# A minibinder against a universal stress protein from Ornithinimicrobium

The surface covered by the binder combined an exposed β-strand with neighbouring helices and loops, where hydrophobic side chains lay among charged ones. It belonged to a universal stress protein from Ornithinimicrobium, possibly represented here by a single domain. The binder was a 69-residue miniprotein.

Target sequence: MPRTPVVLLAHVPHRSAAAAFEAAVRQAAFRRARLVIINATKGESLDDPQFAPYDQLRDLVERAREAGVAAEAEQPVGPEIETMILNRARTLPVEIIVLGTRRRSTVGKLFLGSTAQRVLMEAECEVLLVKGRSKGKSSRPTSSIRAGTASRGTL

Starting binder sequence: MSRKEEVVLEFSKGDYEFRVVAYEDPDGEVAFVVEKDLTKPGKEWQVVPAKAEYDDDELRINMPRVRLR

The predicted pose of the binder on its target:
């Protein structure tokens, strides 16, 4: 029996979070997948800056559903964030894991924290690394082998 | 060299250094290549048979070869 594909968004309440969420919704719509938002934190969730408040997660789920994407959110707590993300990607039919990344204050270059590095190297599916947009003017699409015209109005 | 290159991403794992590089020729064609190098004194970047696409501040990548089984 085929299972509905999943896009797994590893959400952190950070400056890149909005761009990562939008990319995850677009991926889910394109793949006809459901969106699972995971906000994994270490056991000190009240003091952990990676912890997303409940109403933030609820709002993300509502926004995805308003865009026509079935969505749900999870907030597991444990000692190893990367392991929780990777295990979820193995237990669900995840086609792509979406992570926000940070720039190293230089143009164009992505910077991976330890979470993103482990996920990238150990995931068994595609990984989408999304840089937070400081503005809508991205540099020229150096990669655009015709992929840079994603129409967001069409699905 | 006549070919422009731009490093999009760098990271390390184990004894290897990895990078994703955009290679653009004068005609504006761009290819994204994942490369690895030993972090010891080696200077030989080797292509990893991984798929990478970078567009609009998004890098989509699949690195199955990196598992080094």
């Amino acid at each position: 029996m085929p299972r509905t594909p999943v896009v797994l968004l590893a959400h952190v309440p950070h400056r890149s979070a909005a761009a990562a969420f939008e990319a995850a919704v677009r991926q889910a719509a394109f793949r006809r997948a459901r969106l699972v938002i995971i906000n994994a934190t270490k056991g000190e969730s009240l003091d952990d800056p990676q912890f997303a408040p409940y109403d933030q997660l609820r709002d993300l789920v509502e926004r995805a559903r308003e865009a026509g994407v079935a969505a749900e959110a999870e907030q597991p707590v444990g000692p190893e964030i990367e392991t929780m993300i990777l295990n979820r990607a193995r237990t669900l039919p995840v086609e792509i894991i979406v992570l926000g990344t940070r720039r190293r204050s230089t143009v164009g270059k992505l910077f991976l924290g330890s979470t993103a590095q482990r996920v990238l190297m150990e995931a068994e599916c595609e990984v989408l690394l999304v840089k937070g947009r400081s503005k809508g003017k991205s540099s020229r699409p150096t990669s655009s082998i015709r992929a840079g015209t994603a129409s967001r109005g069409t699905l | 060299m006549s070919r422009k290159e731009e490093v999009v991403l760098e990271f390390s794992k184990g004894d290897y250094e990895f990078r994703v590089v955009a290679y653009e020729d004068p005609d504006g064609e761009v290819a994204f290549v994942v490369e690895k190098d030993l972090t010891k004194p080696g200077k030989e970047w080797q292509v990893v048979p991984a798929k990478a696409e970078y567009d609009d501040d998004e890098l989509r990548i699949n690195m199955p070869r990196v598992r080094l089984r």

All structures were modelled rather than measured, so every effect on binding is a prediction. A script chose the mutations, and each design was built on and compared with the baseline, the best sequence found up to that point.

## The fifth strand and the loop leading into it

The first design combined D56G and D57F. Binder D56 had formed a salt bridge with target R133, while D57 lay against target K131 and shared a backbone hydrogen bond with it. For this variant, the predicted strength of binding grew, and it became the baseline. The binder shifted, losing the salt bridge, but both new residues hydrogen-bonded to K131 through their backbones, and binder V8 settled against target L110. Glycine's flexibility may have eased this fit, although neither mutation was tested alone.

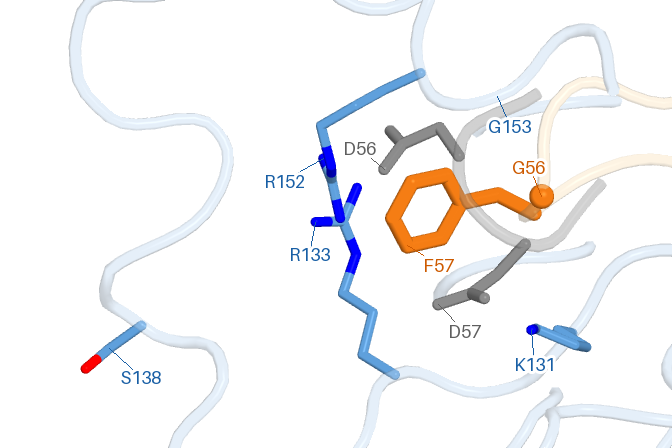
D56G and D57F near target K131 and R133, with old side chains in gray, new ones in orange and target residues in blue. Only one of the repeated predictions is pictured each time, with dashes for its possible hydrogen bonds; the discussion ignores those that don't recur across predictions.

The next design paired A31V with L59R. Binder A31 had no regular contact, whereas L59 rested on target L110 and L129 and made a backbone hydrogen bond to the latter. Under these mutations, interaction with the target was predicted to be strongly disfavoured. The complex could not be modelled reliably. A charge placed between two leucines was a plausible cause, though A31V may have contributed.

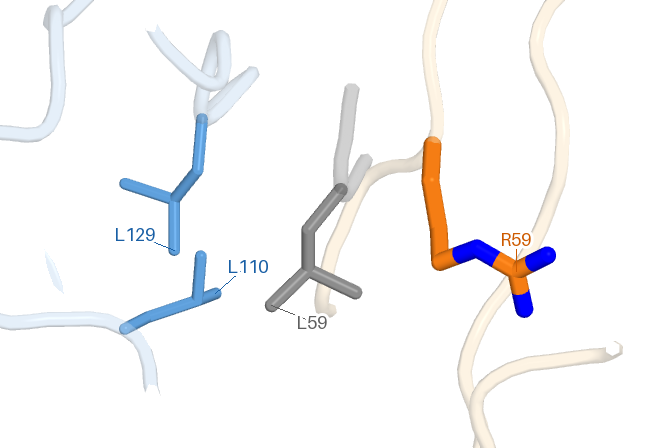
L59R beside target L110 and L129.

L9I, F11V and L59Q were introduced together. Binder L9 had touched target L110 and L112, F11 had covered target Q117, L120 and M121, and L59 had lain on the target's L110 and L129. With all three in place, the target was predicted to be engaged far worse than by the baseline. No dependable binding mode emerged. Reshaping, shrinking or adding polarity to these hydrophobic side chains could each have loosened the fit.

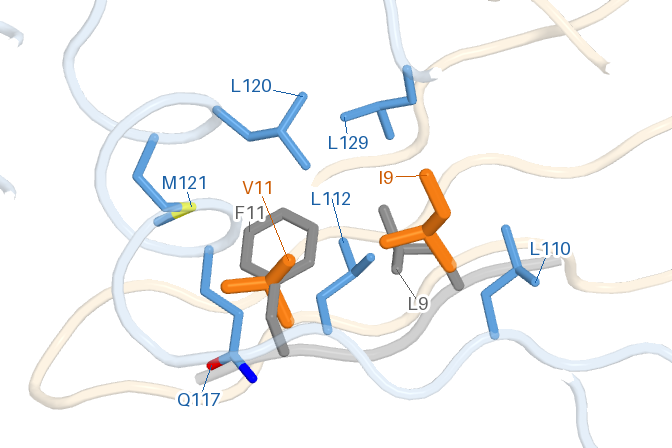
L9I and F11V with target L110, L112, Q117, L120 and M121.

## The helical patch and the periphery

K13Y replaced a binder lysine that leaned on target M121. Once tyrosine was in the sequence, predicted affinity was higher, and the mutation was kept. In an adjusted pose, Y13 touched target R118 as well as M121 and hydrogen-bonded to target E122. Its ring probably offered the methionine a broader surface, while its hydroxyl suited the polar rim of the helix.

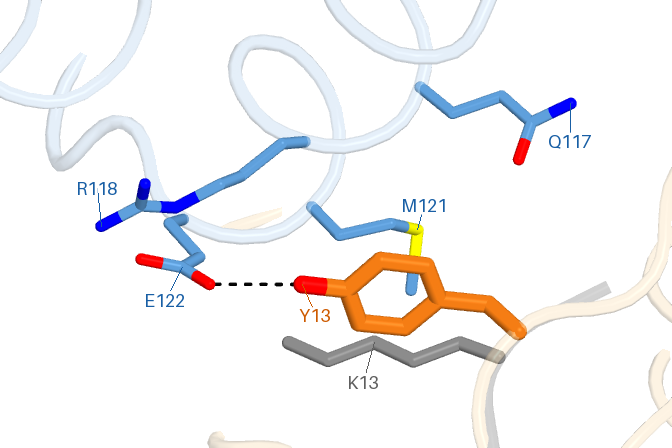
K13Y near target R118, M121 and E122, with the old binder laid onto the new pose.

D27E, E35M and E53R altered binder residues that had no consistent contact with the target. This variant gained predicted affinity and became the baseline. The new side chains also stayed clear, but the binder moved, so that its Y54 hydrogen-bonded to target K131 and its R60 approached the similarly charged target R31. The benefit appeared indirect and could not be assigned to one mutation.

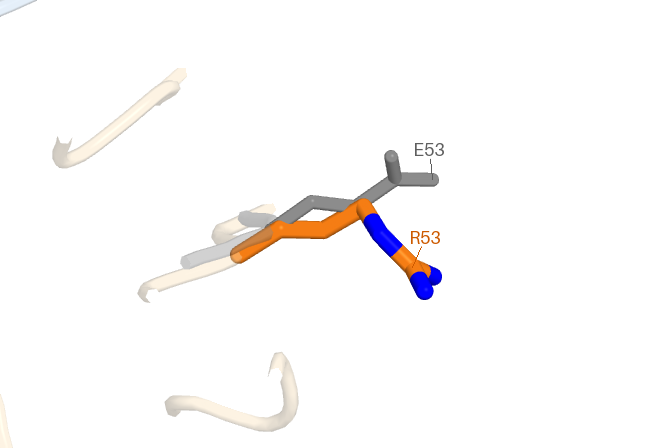
E53R, with no target residue close enough to be drawn.

Another design joined F11N to F57N. Binder F11 had spanned target L112, Q117, L120 and M121, while F57 held a backbone hydrogen bond to target K131. For this pair, computed binding was lower, and the baseline stood. N57 retained the backbone bond, but N11 reached only Q117, to which it hydrogen-bonded. As the pose changed, binder S12 also bonded to Q117 and binder F18 met target L120. These additions apparently failed to replace the lost hydrophobic cover, although F57N may have shared the cost.

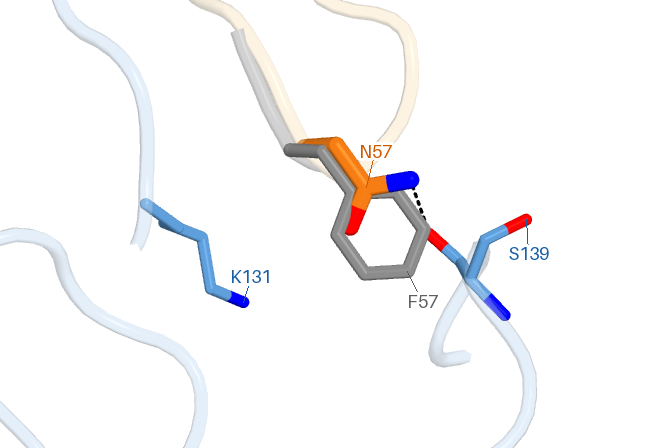
F57N near target K131 and S139, with the old binder laid onto the new pose.

## Along the paired strands

G56Q and L59Y enlarged two binder residues: the glycine bonded to target K131 and the leucine resting on target L110 and L129. For this variant, the predicted strength of binding shrank sharply. Y59 kept the leucine's contacts and reached K131, but Q56 only grazed target R103 and K131. Although binder D55 gained a backbone bond to K131, binder V8 and Y54 lost their hydrogen bonds, and binder E58 left target V130. Extra bulk at either site may have strained the surrounding fit.

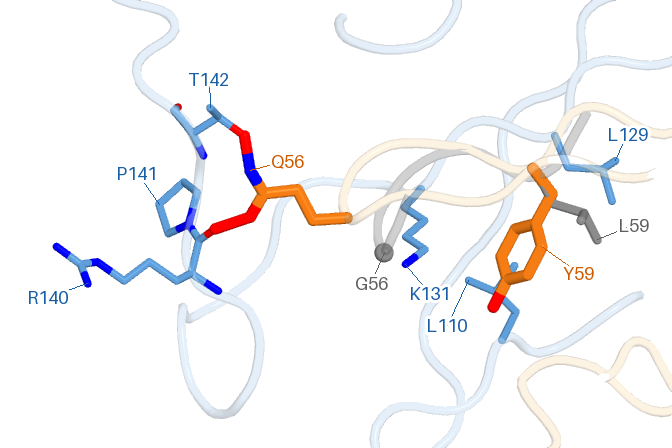
G56Q and L59Y near target L110, L129 and K131.

E10L, R60L and N62H came next. Binder E10 had a salt bridge with target K109, and N62 touched target E126. Binder R60 formed a salt bridge with E126 and lay across target I96 and L128, close to target R31. Under these mutations, the predicted interaction was essentially unaffected, and they were not adopted. Both salt bridges disappeared. L10 made no lasting contact, L60 touched E126 and L128, and H62 met target C125 and E126 while bonding to the backbone of target E124. The bridges were either of little value or offset by the other changes.

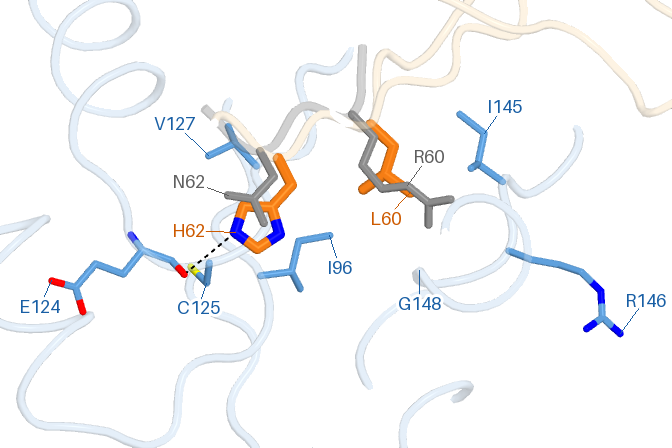
R60L and N62H near target I96, E124, C125 and V127.

L59D and N62Y replaced the binder leucine on target L110 and L129 and the asparagine beside target E126. With both in place, the modelled engagement was much poorer than the baseline's. D59 formed a salt bridge with target K131, and Y62 spread over target I96, E126 and L128. Binder I61 took over the backbone bond to L129, suggesting that the strand had slipped out of register, and binder V7, V8 and Y13 lost contacts. Aspartate's poor match to a hydrophobic site may have driven the rearrangement.

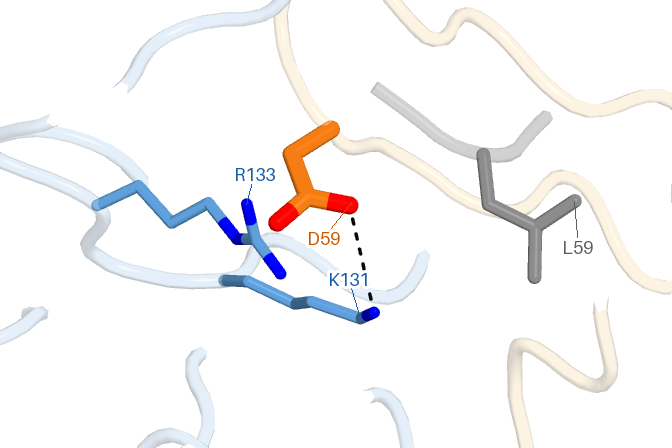
L59D near target K131 and R133, with the old binder laid onto the new pose.

Y13F was combined with I61R. Binder Y13 had touched target R118 and M121 and bonded to target E122, while I61 sat against target L120 and V127, pairing with the backbone of V127. Once both were in the sequence, expected affinity was far lower. The model gave no trustworthy arrangement of the complex. Phenylalanine lacks the hydrogen-bonding hydroxyl, but forcing arginine into a hydrophobic site seemed the likelier cause.

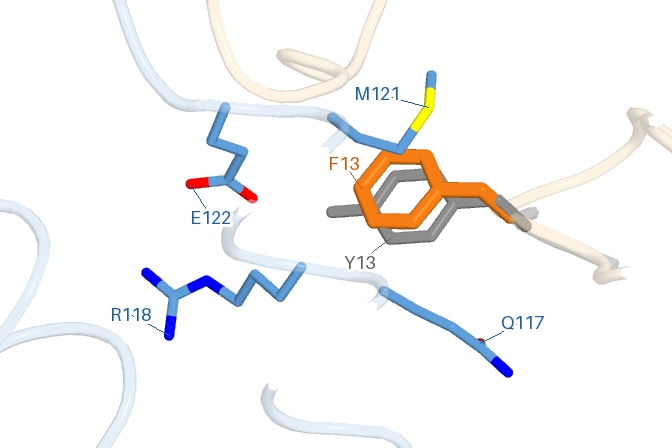
Y13F near target R118, M121 and E122, with the variant laid onto the earlier design's pose.

## The margins of the interface

E29I and P64K changed two binder residues without stable target contacts. The variant gained affinity in the prediction, and both mutations were carried forward. The pose shifted, with K64 lying against target E124 and I29 just brushing target G148. Lysine plausibly suited its acidic neighbour, but the contributions of the two mutations were not separated.

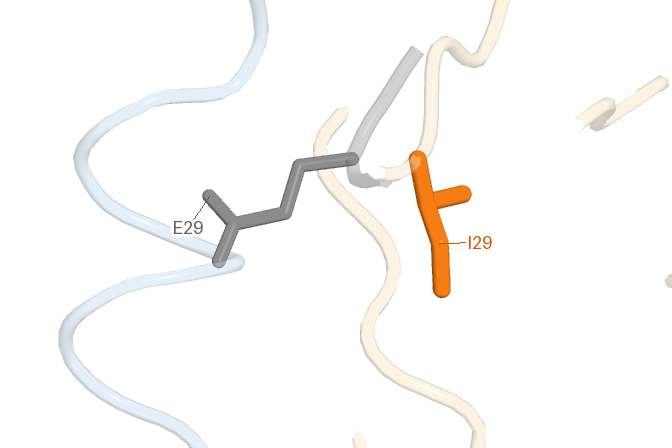
E29I, with no target residue near enough to be drawn.

D25S altered a residue of the binder's second strand that made no steady contact. For this design, predicted binding held level, and the baseline was retained. Serine likewise stayed off the target. A change of pose brought binder F57 against target R140 and drew binder V7 away from target K109, with no evident net effect.

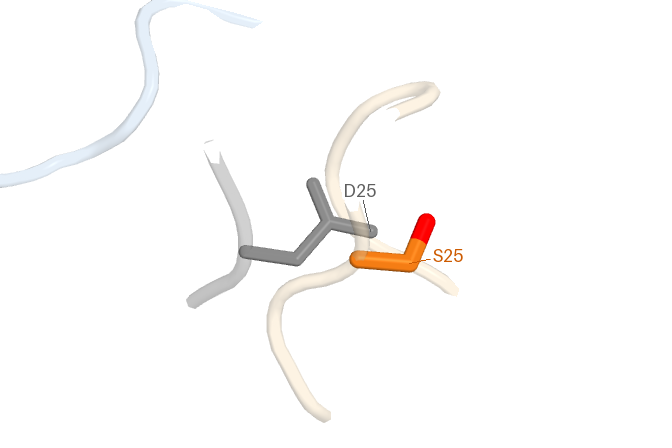
D25S, with no target residue within drawing range.

E5D, D25S and R60L were then combined. Of the original binder residues, only R60 engaged the target, at I96, E126 and L128. For this variant, the computed strength of binding persisted, leaving the baseline unchanged. D5 and S25 remained out of contact, while L60 touched the same three residues without the salt bridge. Removing the repulsion from target R31 may have balanced that loss.

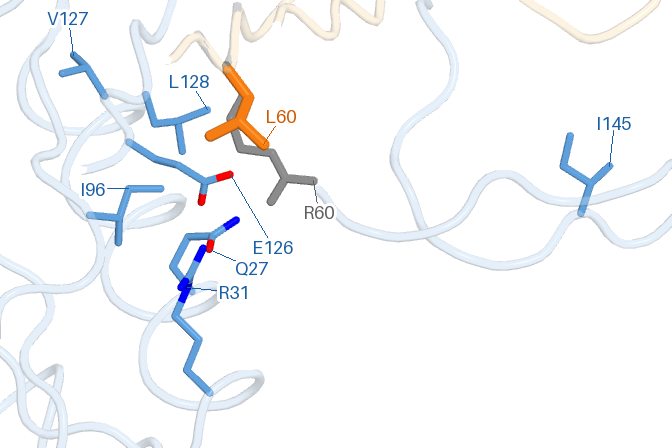
R60L among target R31, I96, E126 and L128.

A related design carried only E5D, away from the interface, and R60L, at the salt bridge to target E126. Under this pair, the interaction was again predicted to be about the same, and neither was kept. Despite a shift in pose, L60 still covered target I96, E126 and L128, suggesting that leucine could stand in for the aliphatic stem of arginine.

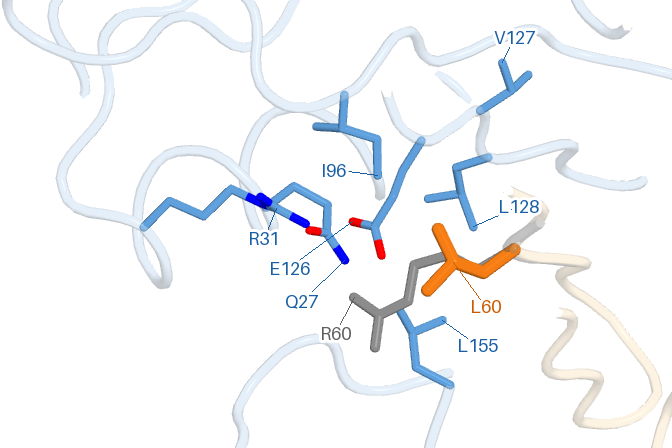
R60L with target Q27, I96, E126 and L128.

D25S and R60L likewise paired a non-contacting binder position with the arginine over target I96, E126 and L128. With these in place, the modelled binder engaged the target about as well as the baseline, which stayed. The pose moved, but S25 remained free and L60 kept those neighbours, again implying that the arginine's charge was dispensable.

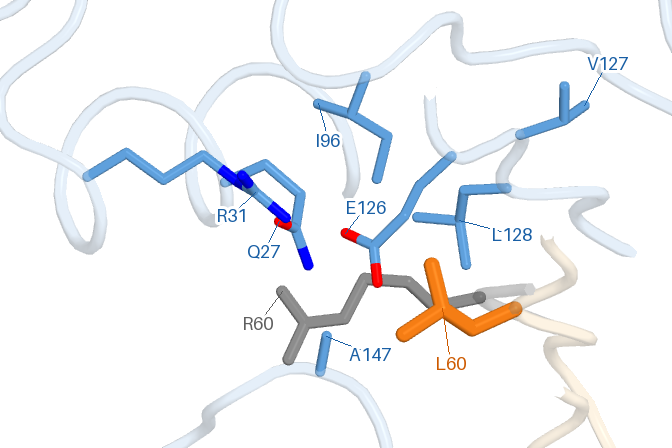
R60L near target I96, E126, V127 and L128.

## The first strand

V8S replaced a binder valine whose backbone hydrogen-bonded to target L110. Once serine was in the sequence, predicted affinity was much lower. The bond survived, so the contacts did not explain the loss. Valine favours β-structure more than serine does, and it may have held this strand in shape.

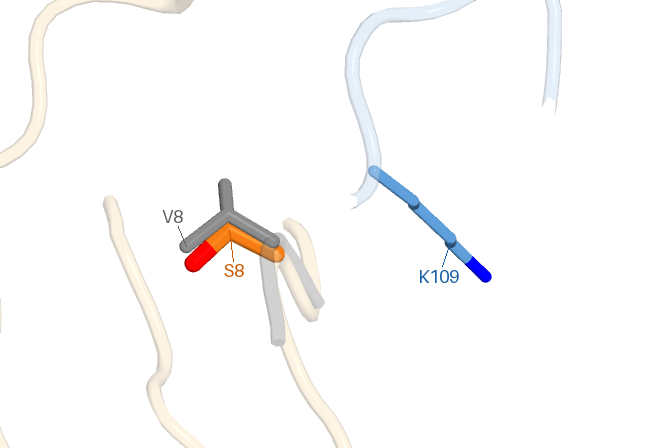
V8S beside target K109.

E5D was paired with S12T. Binder E5 had no regular contact, and S12 only skimmed target Q117. This variant kept its predicted affinity and was not adopted. D5 stayed clear and T12 touched Q117 just as lightly, as might be expected of conservative changes at the edge of an interface.

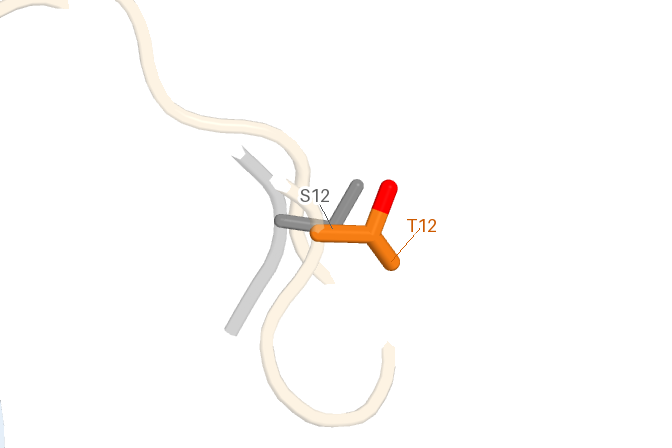
S12T, with no target residue close enough to be drawn.

## What the target favours

The best design was the baseline established by E29I and P64K, which also carried K13Y, D27E, E35M, E53R, D56G and D57F. It was predicted to bind far better than the starting binder, with a confidently modelled interface.

Its sequence: MSRKEEVVLEFSYGDYEFRVVAYEDPEGIVAFVVMKDLTKPGKEWQVVPAKARYDGFELRINMKRVRLR

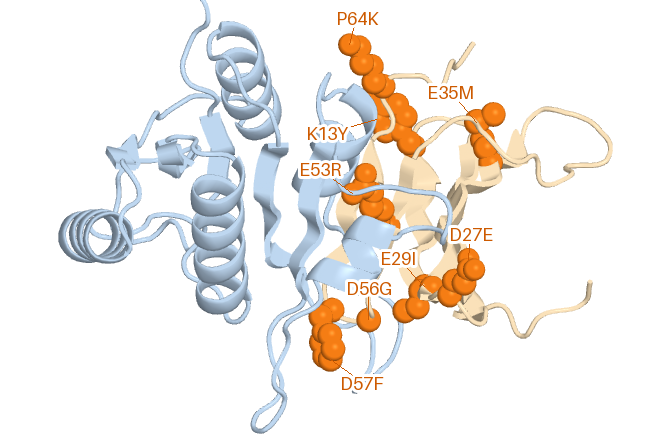
The whole final complex, with the target in pale blue, the binder in pale orange and side chains that differ from the start as orange spheres.

The predictions favoured a binder whose backbone paired with target V127, L129 and K131 through positions 61, 59 and 57, and with target L110 through position 8. Hydrophobic side chains filled the space alongside: binder L9 and L59 on the target leucines, I61 on target L120 and V127, and F11, F18 and M63 around target M121. Tyrosine was preferred to lysine at binder position 13, and valine to serine at position 8. G56, F57 and K64 accompanied predicted gains, though none was tested alone. Position 60 accepted arginine or leucine, and positions 5, 12 and 25 tolerated the modest changes tried.

The predictions argued against charged, polar or bulkier replacements for binder L59, arginine at position 61, and small or polar residues at position 11, although each was tested alongside other mutations. Overall, they favoured preserving strand pairing and hydrophobic cover over adding salt bridges.